A minibinder against a resolvase-type recombinase domain

This site poses a mixed chemical problem: a binder must cover exposed hydrophobic side chains while satisfying the backbone and polar groups among them. The target is a resolvase/invertase-type recombinase catalytic domain-containing protein from Actinomycetes.

Target sequence: MHQPRPPSRTAVVYLCTTVHTAPQPLVAACRAYADVRGWRVVDVQHDDTGQSDPTNPRERPALARAIETLRTTDASVLVTVSPEMISPLATELGQVTNRVVDAGGFIHTMGWASAQLLNRRSA

Starting binder, 65 residues: SEKERLIKELEQRKKDSQDLLDEVDEELRTKGEILPKEAVEQIHIDKEQIKRVIKKIEEKLEAMQ

The binder's second helix lies across target Phe106 to Thr109, a strand, and reaches the target helix bearing Val101. Its first helix passes target Arg9. All structures, and all verdicts on whether a swap helps, harms or preserves binding, are computed rather than measured.

1. For the Q42S mutant, predicted binding is about level with the working design, here the starting sequence. Gln42, on the binder's second helix, rests against target Thr109 and hydrogen-bonds to it, whereas serine only grazes target His108 and Thr109. That bond seems to contribute little. The swap is not kept.

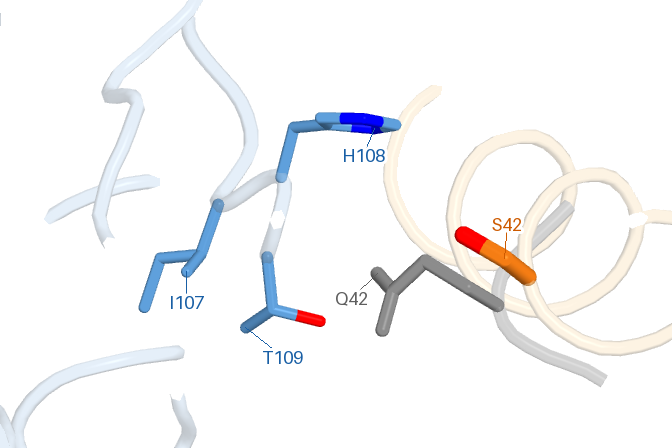
Q42S near target Ile107, His108 and Thr109, with the old side chain gray, the new one orange and target residues blue. The close-ups each come from a single predicted structure, whose polar contacts are dashed; only those that persist from model to model count as bonds in the text.

2. The pair I50Y and V53Q is predicted to fall far short of the working design. On the second helix, binder Ile50 touches target Phe106, and binder Val53 fits against target Val101, Gly104 and Gly105. The mutant cannot be placed reliably. Added bulk or polarity may spoil this close fit, but neither swap can be singled out.

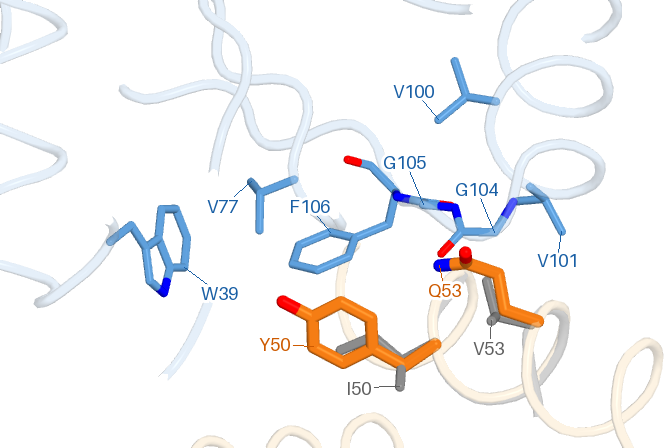
I50Y and V53Q with target Trp39, Val101, Gly104, Gly105 and Phe106.

3. Making Q49F and R52K together greatly loosens the modelled hold. Binder Gln49, mid-interface on the second helix, lies among target Thr97, Phe106 and Ile107 and hydrogen-bonds to the Ile107 backbone. Binder Arg52 bonds to target Asn98 and leans on Val101. No convincing complex emerges, and either swap could be responsible.

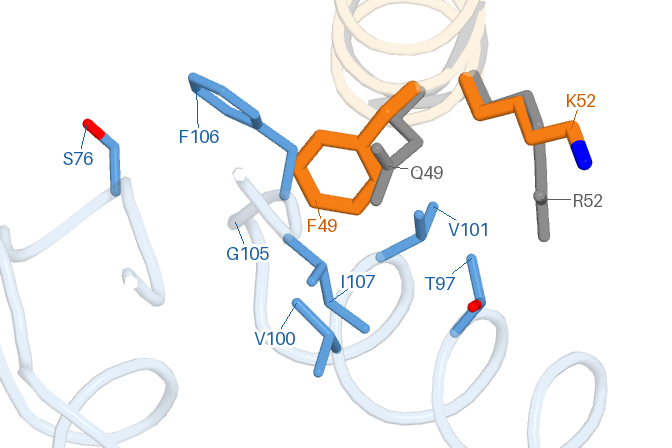
Q49F and R52K with target Thr97, Val101, Phe106 and Ile107.

4. With Q49M, predicted affinity falls sharply, leaving no dependable binding geometry. Methionine is about as long as glutamine but lacks its amide, which suggests that the bond to the target's Ile107 backbone matters more than filling the space.

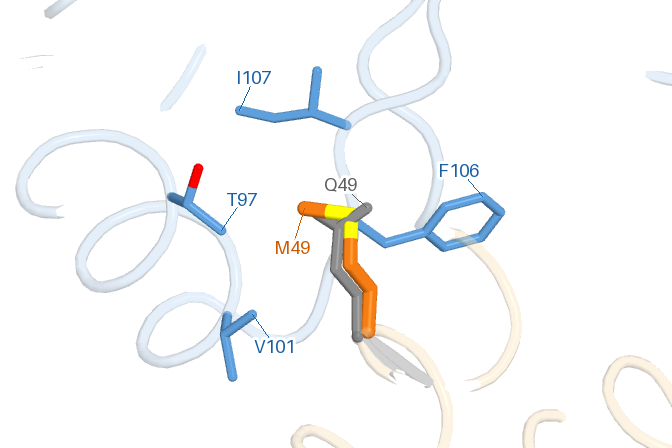
Q49M beside target Thr97, Val101, Phe106 and Ile107.

5. For L20W, the computed result is a gain in binding over the working design. Leu20, on the binder's first helix, contacts target Arg9 and Phe106. Tryptophan keeps these and reaches target Trp39 and Val77, probably burying more hydrophobic surface under its broad ring. Binder Arg13 also gains hydrogen bonds to the target backbone at Leu70 and Ala75. This mutant becomes the working design.

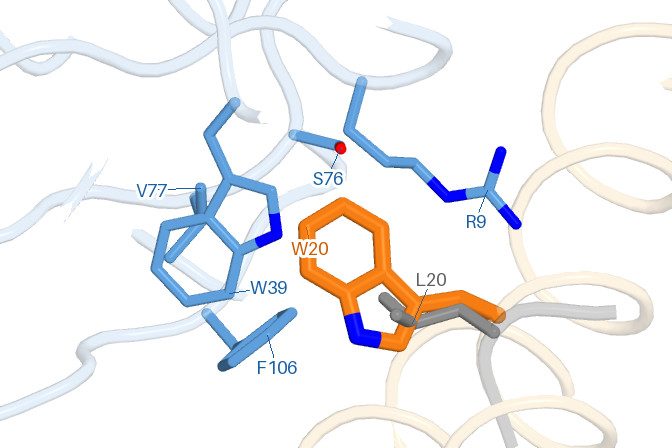
L20W among target Arg9, Trp39, Val77 and Phe106.

6. The R52Y mutant is predicted to underperform the working design by a wide margin, and its placement is uncertain. Binder Arg52 offers a flexible stem to target Val101 and a hydrogen-bonding tip to Asn98. A rigid tyrosine ring presumably cannot do both jobs.

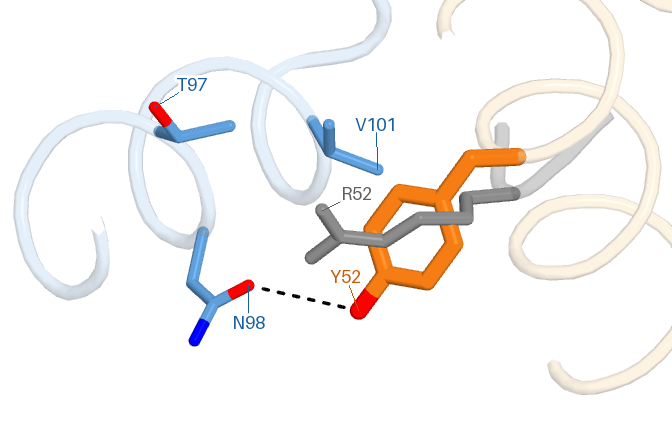
R52Y beside target Thr97, Asn98 and Val101.

7. The swap I50V loosens the predicted hold. Valine still touches target Phe106, but binder Trp20 loses target Val77, and binder Arg13 loses its bond to the target's Ala75 backbone. Removing a single carbon from the second helix may thus shift how the first one sits. Isoleucine stays.

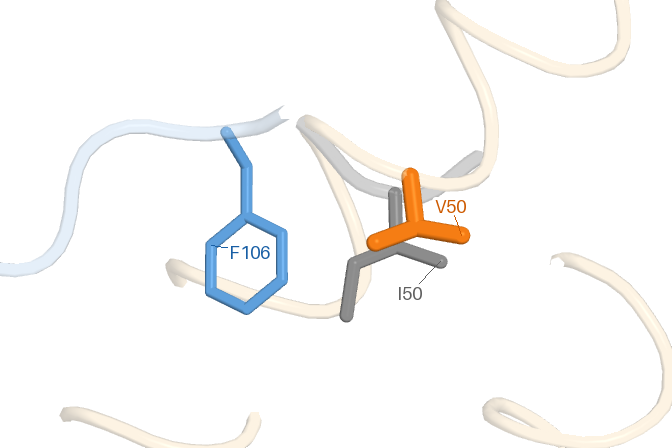
I50V next to target Phe106.

8. With Q49F alone, expected affinity drops steeply, and the binder finds no clear seat. Phenylalanine cannot replace glutamine's hydrogen bond to the target's Ile107 backbone, a deficiency it shares with methionine and a plausible cause of both losses.

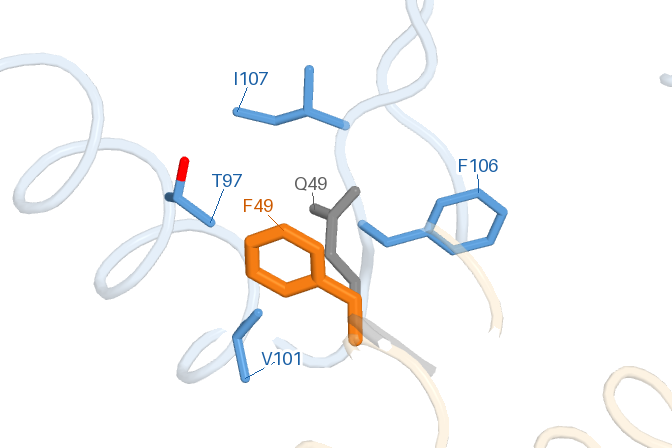
Q49F among target Thr97, Val101, Phe106 and Ile107.

9. For R13Y with R52I, computed binding shows a large loss against the working design. Binder Arg13 hydrogen-bonds to the target backbone at Leu70, Thr73, Ala75 and Gly104 and rests on Asp74. Tyrosine is unlikely to reproduce that network, and isoleucine cannot make binder Arg52's bond to target Asn98. With no trustworthy structure and both arginines changed, the cause stays open.

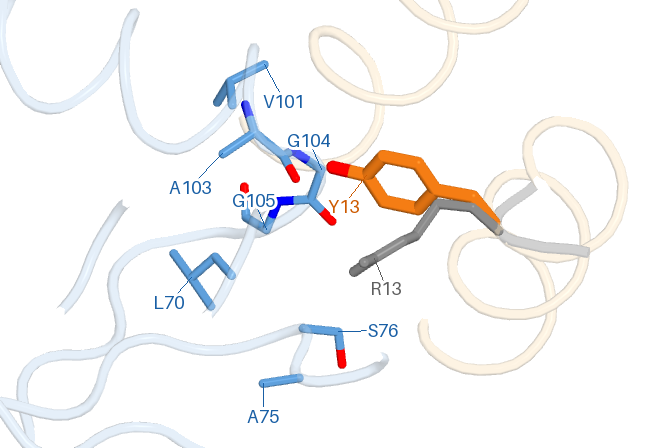
R13Y near target Leu70, Ala75 and Gly104.

10. Together, E27D and D46K are predicted to trail the working design badly, with no well-defined complex. Glu27, on the binder's first helix, pairs with target Arg37 in the starting model but has no stable partner now. Asp46, on its second, touches target Phe106 and hydrogen-bonds to His108. That makes the charge reversal at 46 the likelier culprit, though it is not isolated.

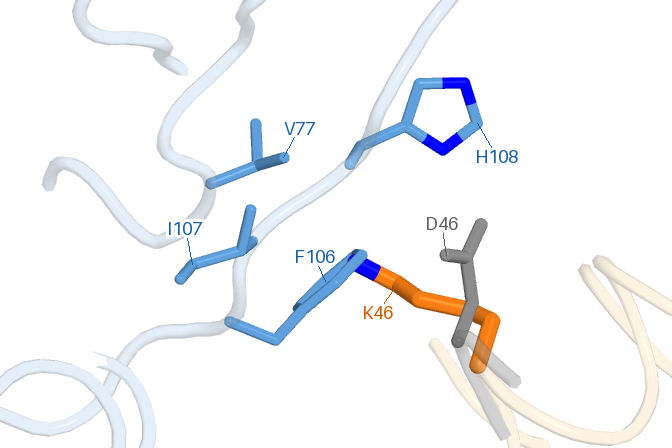
D46K beside target Val77, Phe106, Ile107 and His108.

11. Combining Q42R and I43S tightens the modelled hold. Binder Gln42 touches target His108 and bonds to Thr109, while the arginine hydrogen-bonds to the Thr109 backbone. Neighbouring binder position 43 makes no lasting target contact before or after. Arginine may suit this strand better, but the contacts do not settle which swap helps. Both enter the working design.

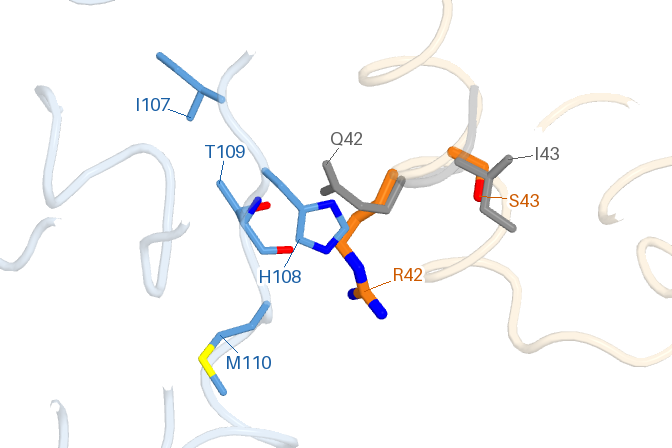
Q42R and I43S near target His108, Thr109 and Met110.

12. With W20L, predicted affinity falls. Leucine retains target Arg9 and Phe106 but gives up Trp39 and Val77. This mirrors mutant 5 and supports the idea that the larger ring's reach is useful, so tryptophan stays.

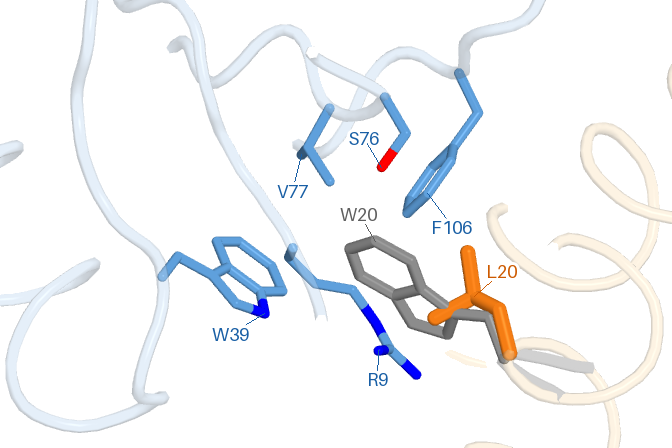
W20L among target Arg9, Trp39, Val77 and Phe106.

13. For Q49F in the updated working design, the result is a heavy loss of predicted binding, with no credible arrangement on the target. The swaps at binder positions 42 and 43 apparently cannot compensate for losing glutamine's fit and backbone bond at target Ile107.

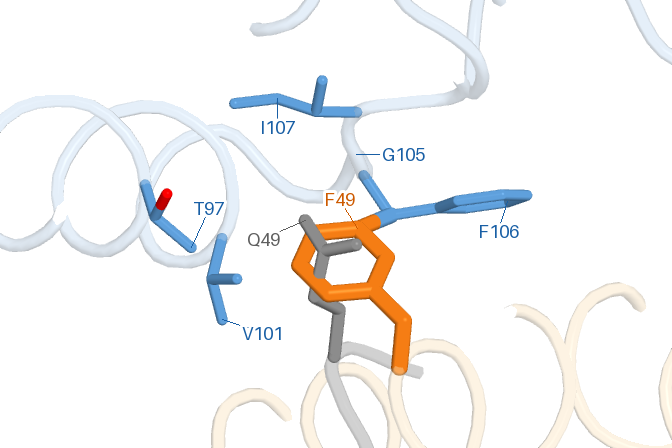
Q49F with target Thr97, Gly105, Phe106 and Ile107.

14. The mutant carrying R13H and D46N is computed to stand far below the working design and has no reliable orientation. Histidine may be too short for binder Arg13's bonds, now to the target backbone at Thr73, Ala75 and Gly104. Asparagine keeps binder Asp46's shape but removes its charge beside target His108. Either could explain the loss.

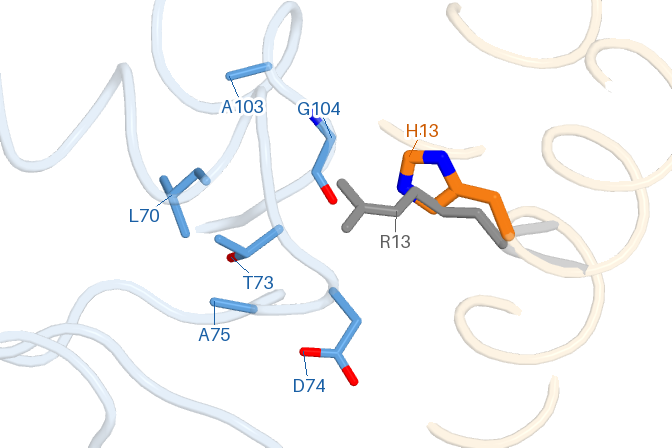
R13H near target Thr73, Asp74, Ala75 and Gly104.

15. Introducing R13W and D46W makes the predicted hold much looser and leaves the complex unresolved. Bulky rings replace the charged groups that bond to the target backbone around Ala75 and to target His108. Crowding and lost hydrogen bonds are both plausible, at either position.

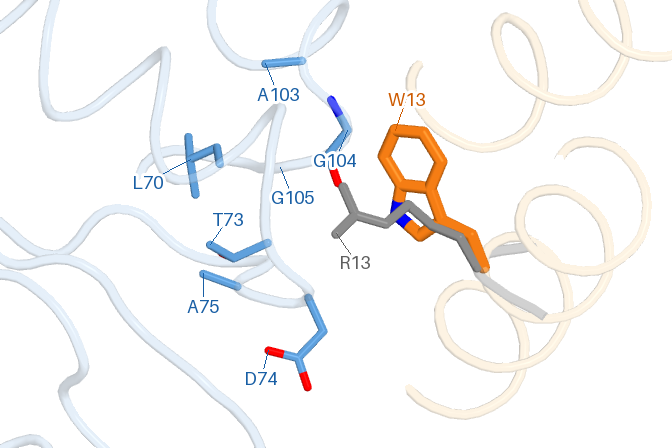
R13W beside target Thr73, Asp74, Ala75 and Gly104.

16. With S17F, modelled affinity rises. Ser17, on the binder's first helix, has no persistent target contact, whereas phenylalanine lies against target Ser76 and Phe106, probably filling space that serine leaves open. Binder Arg13 also gains a bond to the target's Asp74 backbone. The swap is kept.

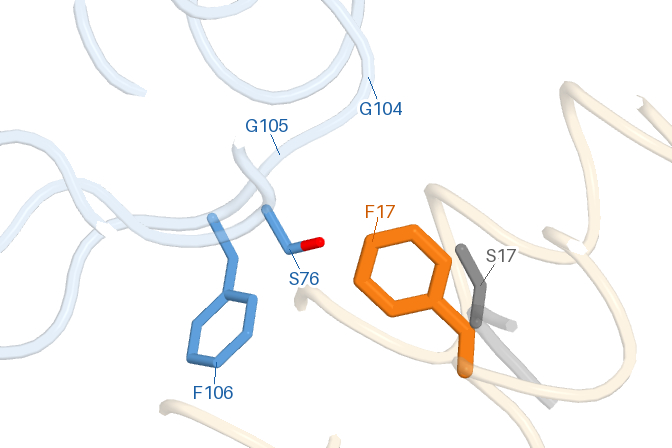
S17F next to target Ser76, Gly104, Gly105 and Phe106.

The best of the series is mutant 16, carrying S17F, L20W, Q42R and I43S. It is predicted to bind far better than the start, through a confidently modelled interface.

Final sequence: SEKERLIKELEQRKKDFQDWLDEVDEELRTKGEILPKEAVERSHIDKEQIKRVIKKIEEKLEAMQ

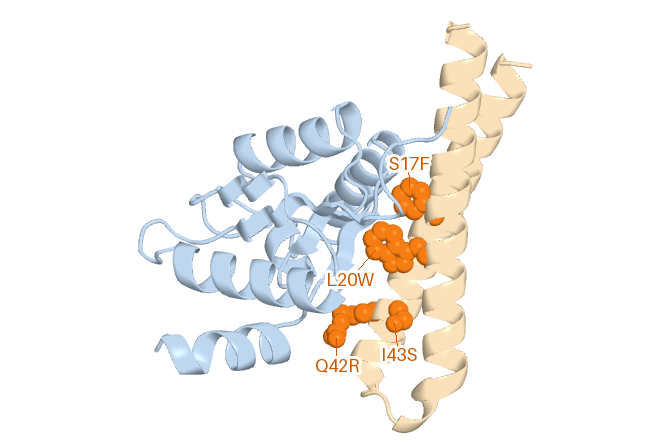
The whole final complex, with the target pale blue, the binder pale orange and side chains that differ from the start as orange spheres.

The predictions favor a hydrophobic cover for target Phe106, built from aromatic rings at binder positions 17 and 20 and isoleucine at 50. Binder Trp20 extends this cover to target Trp39 and Val77, while binder Val53 fits beside target Val101.

Around it they favor polar side chains that reach the target backbone: binder Gln49 to target Ile107, most clearly, and binder Arg13 to the target loops at Ala75 and Gly104. Binder Asp46 and Arg52 bond to target His108 and Asn98, respectively, although the case for Arg13 and Asp46 rests on contacts and paired swaps. Binder position 42 is more tolerant, with arginine favored in combination with Ser43. Binder Glu23 and Lys56 form salt bridges to target Arg9 and Asp102, whose value is untested.

The predictions argue against hydrophobic replacements at binder position 49, tyrosine at 52, smaller side chains at 20 or 50, and bulkier, more polar ones at 50 and 53 together.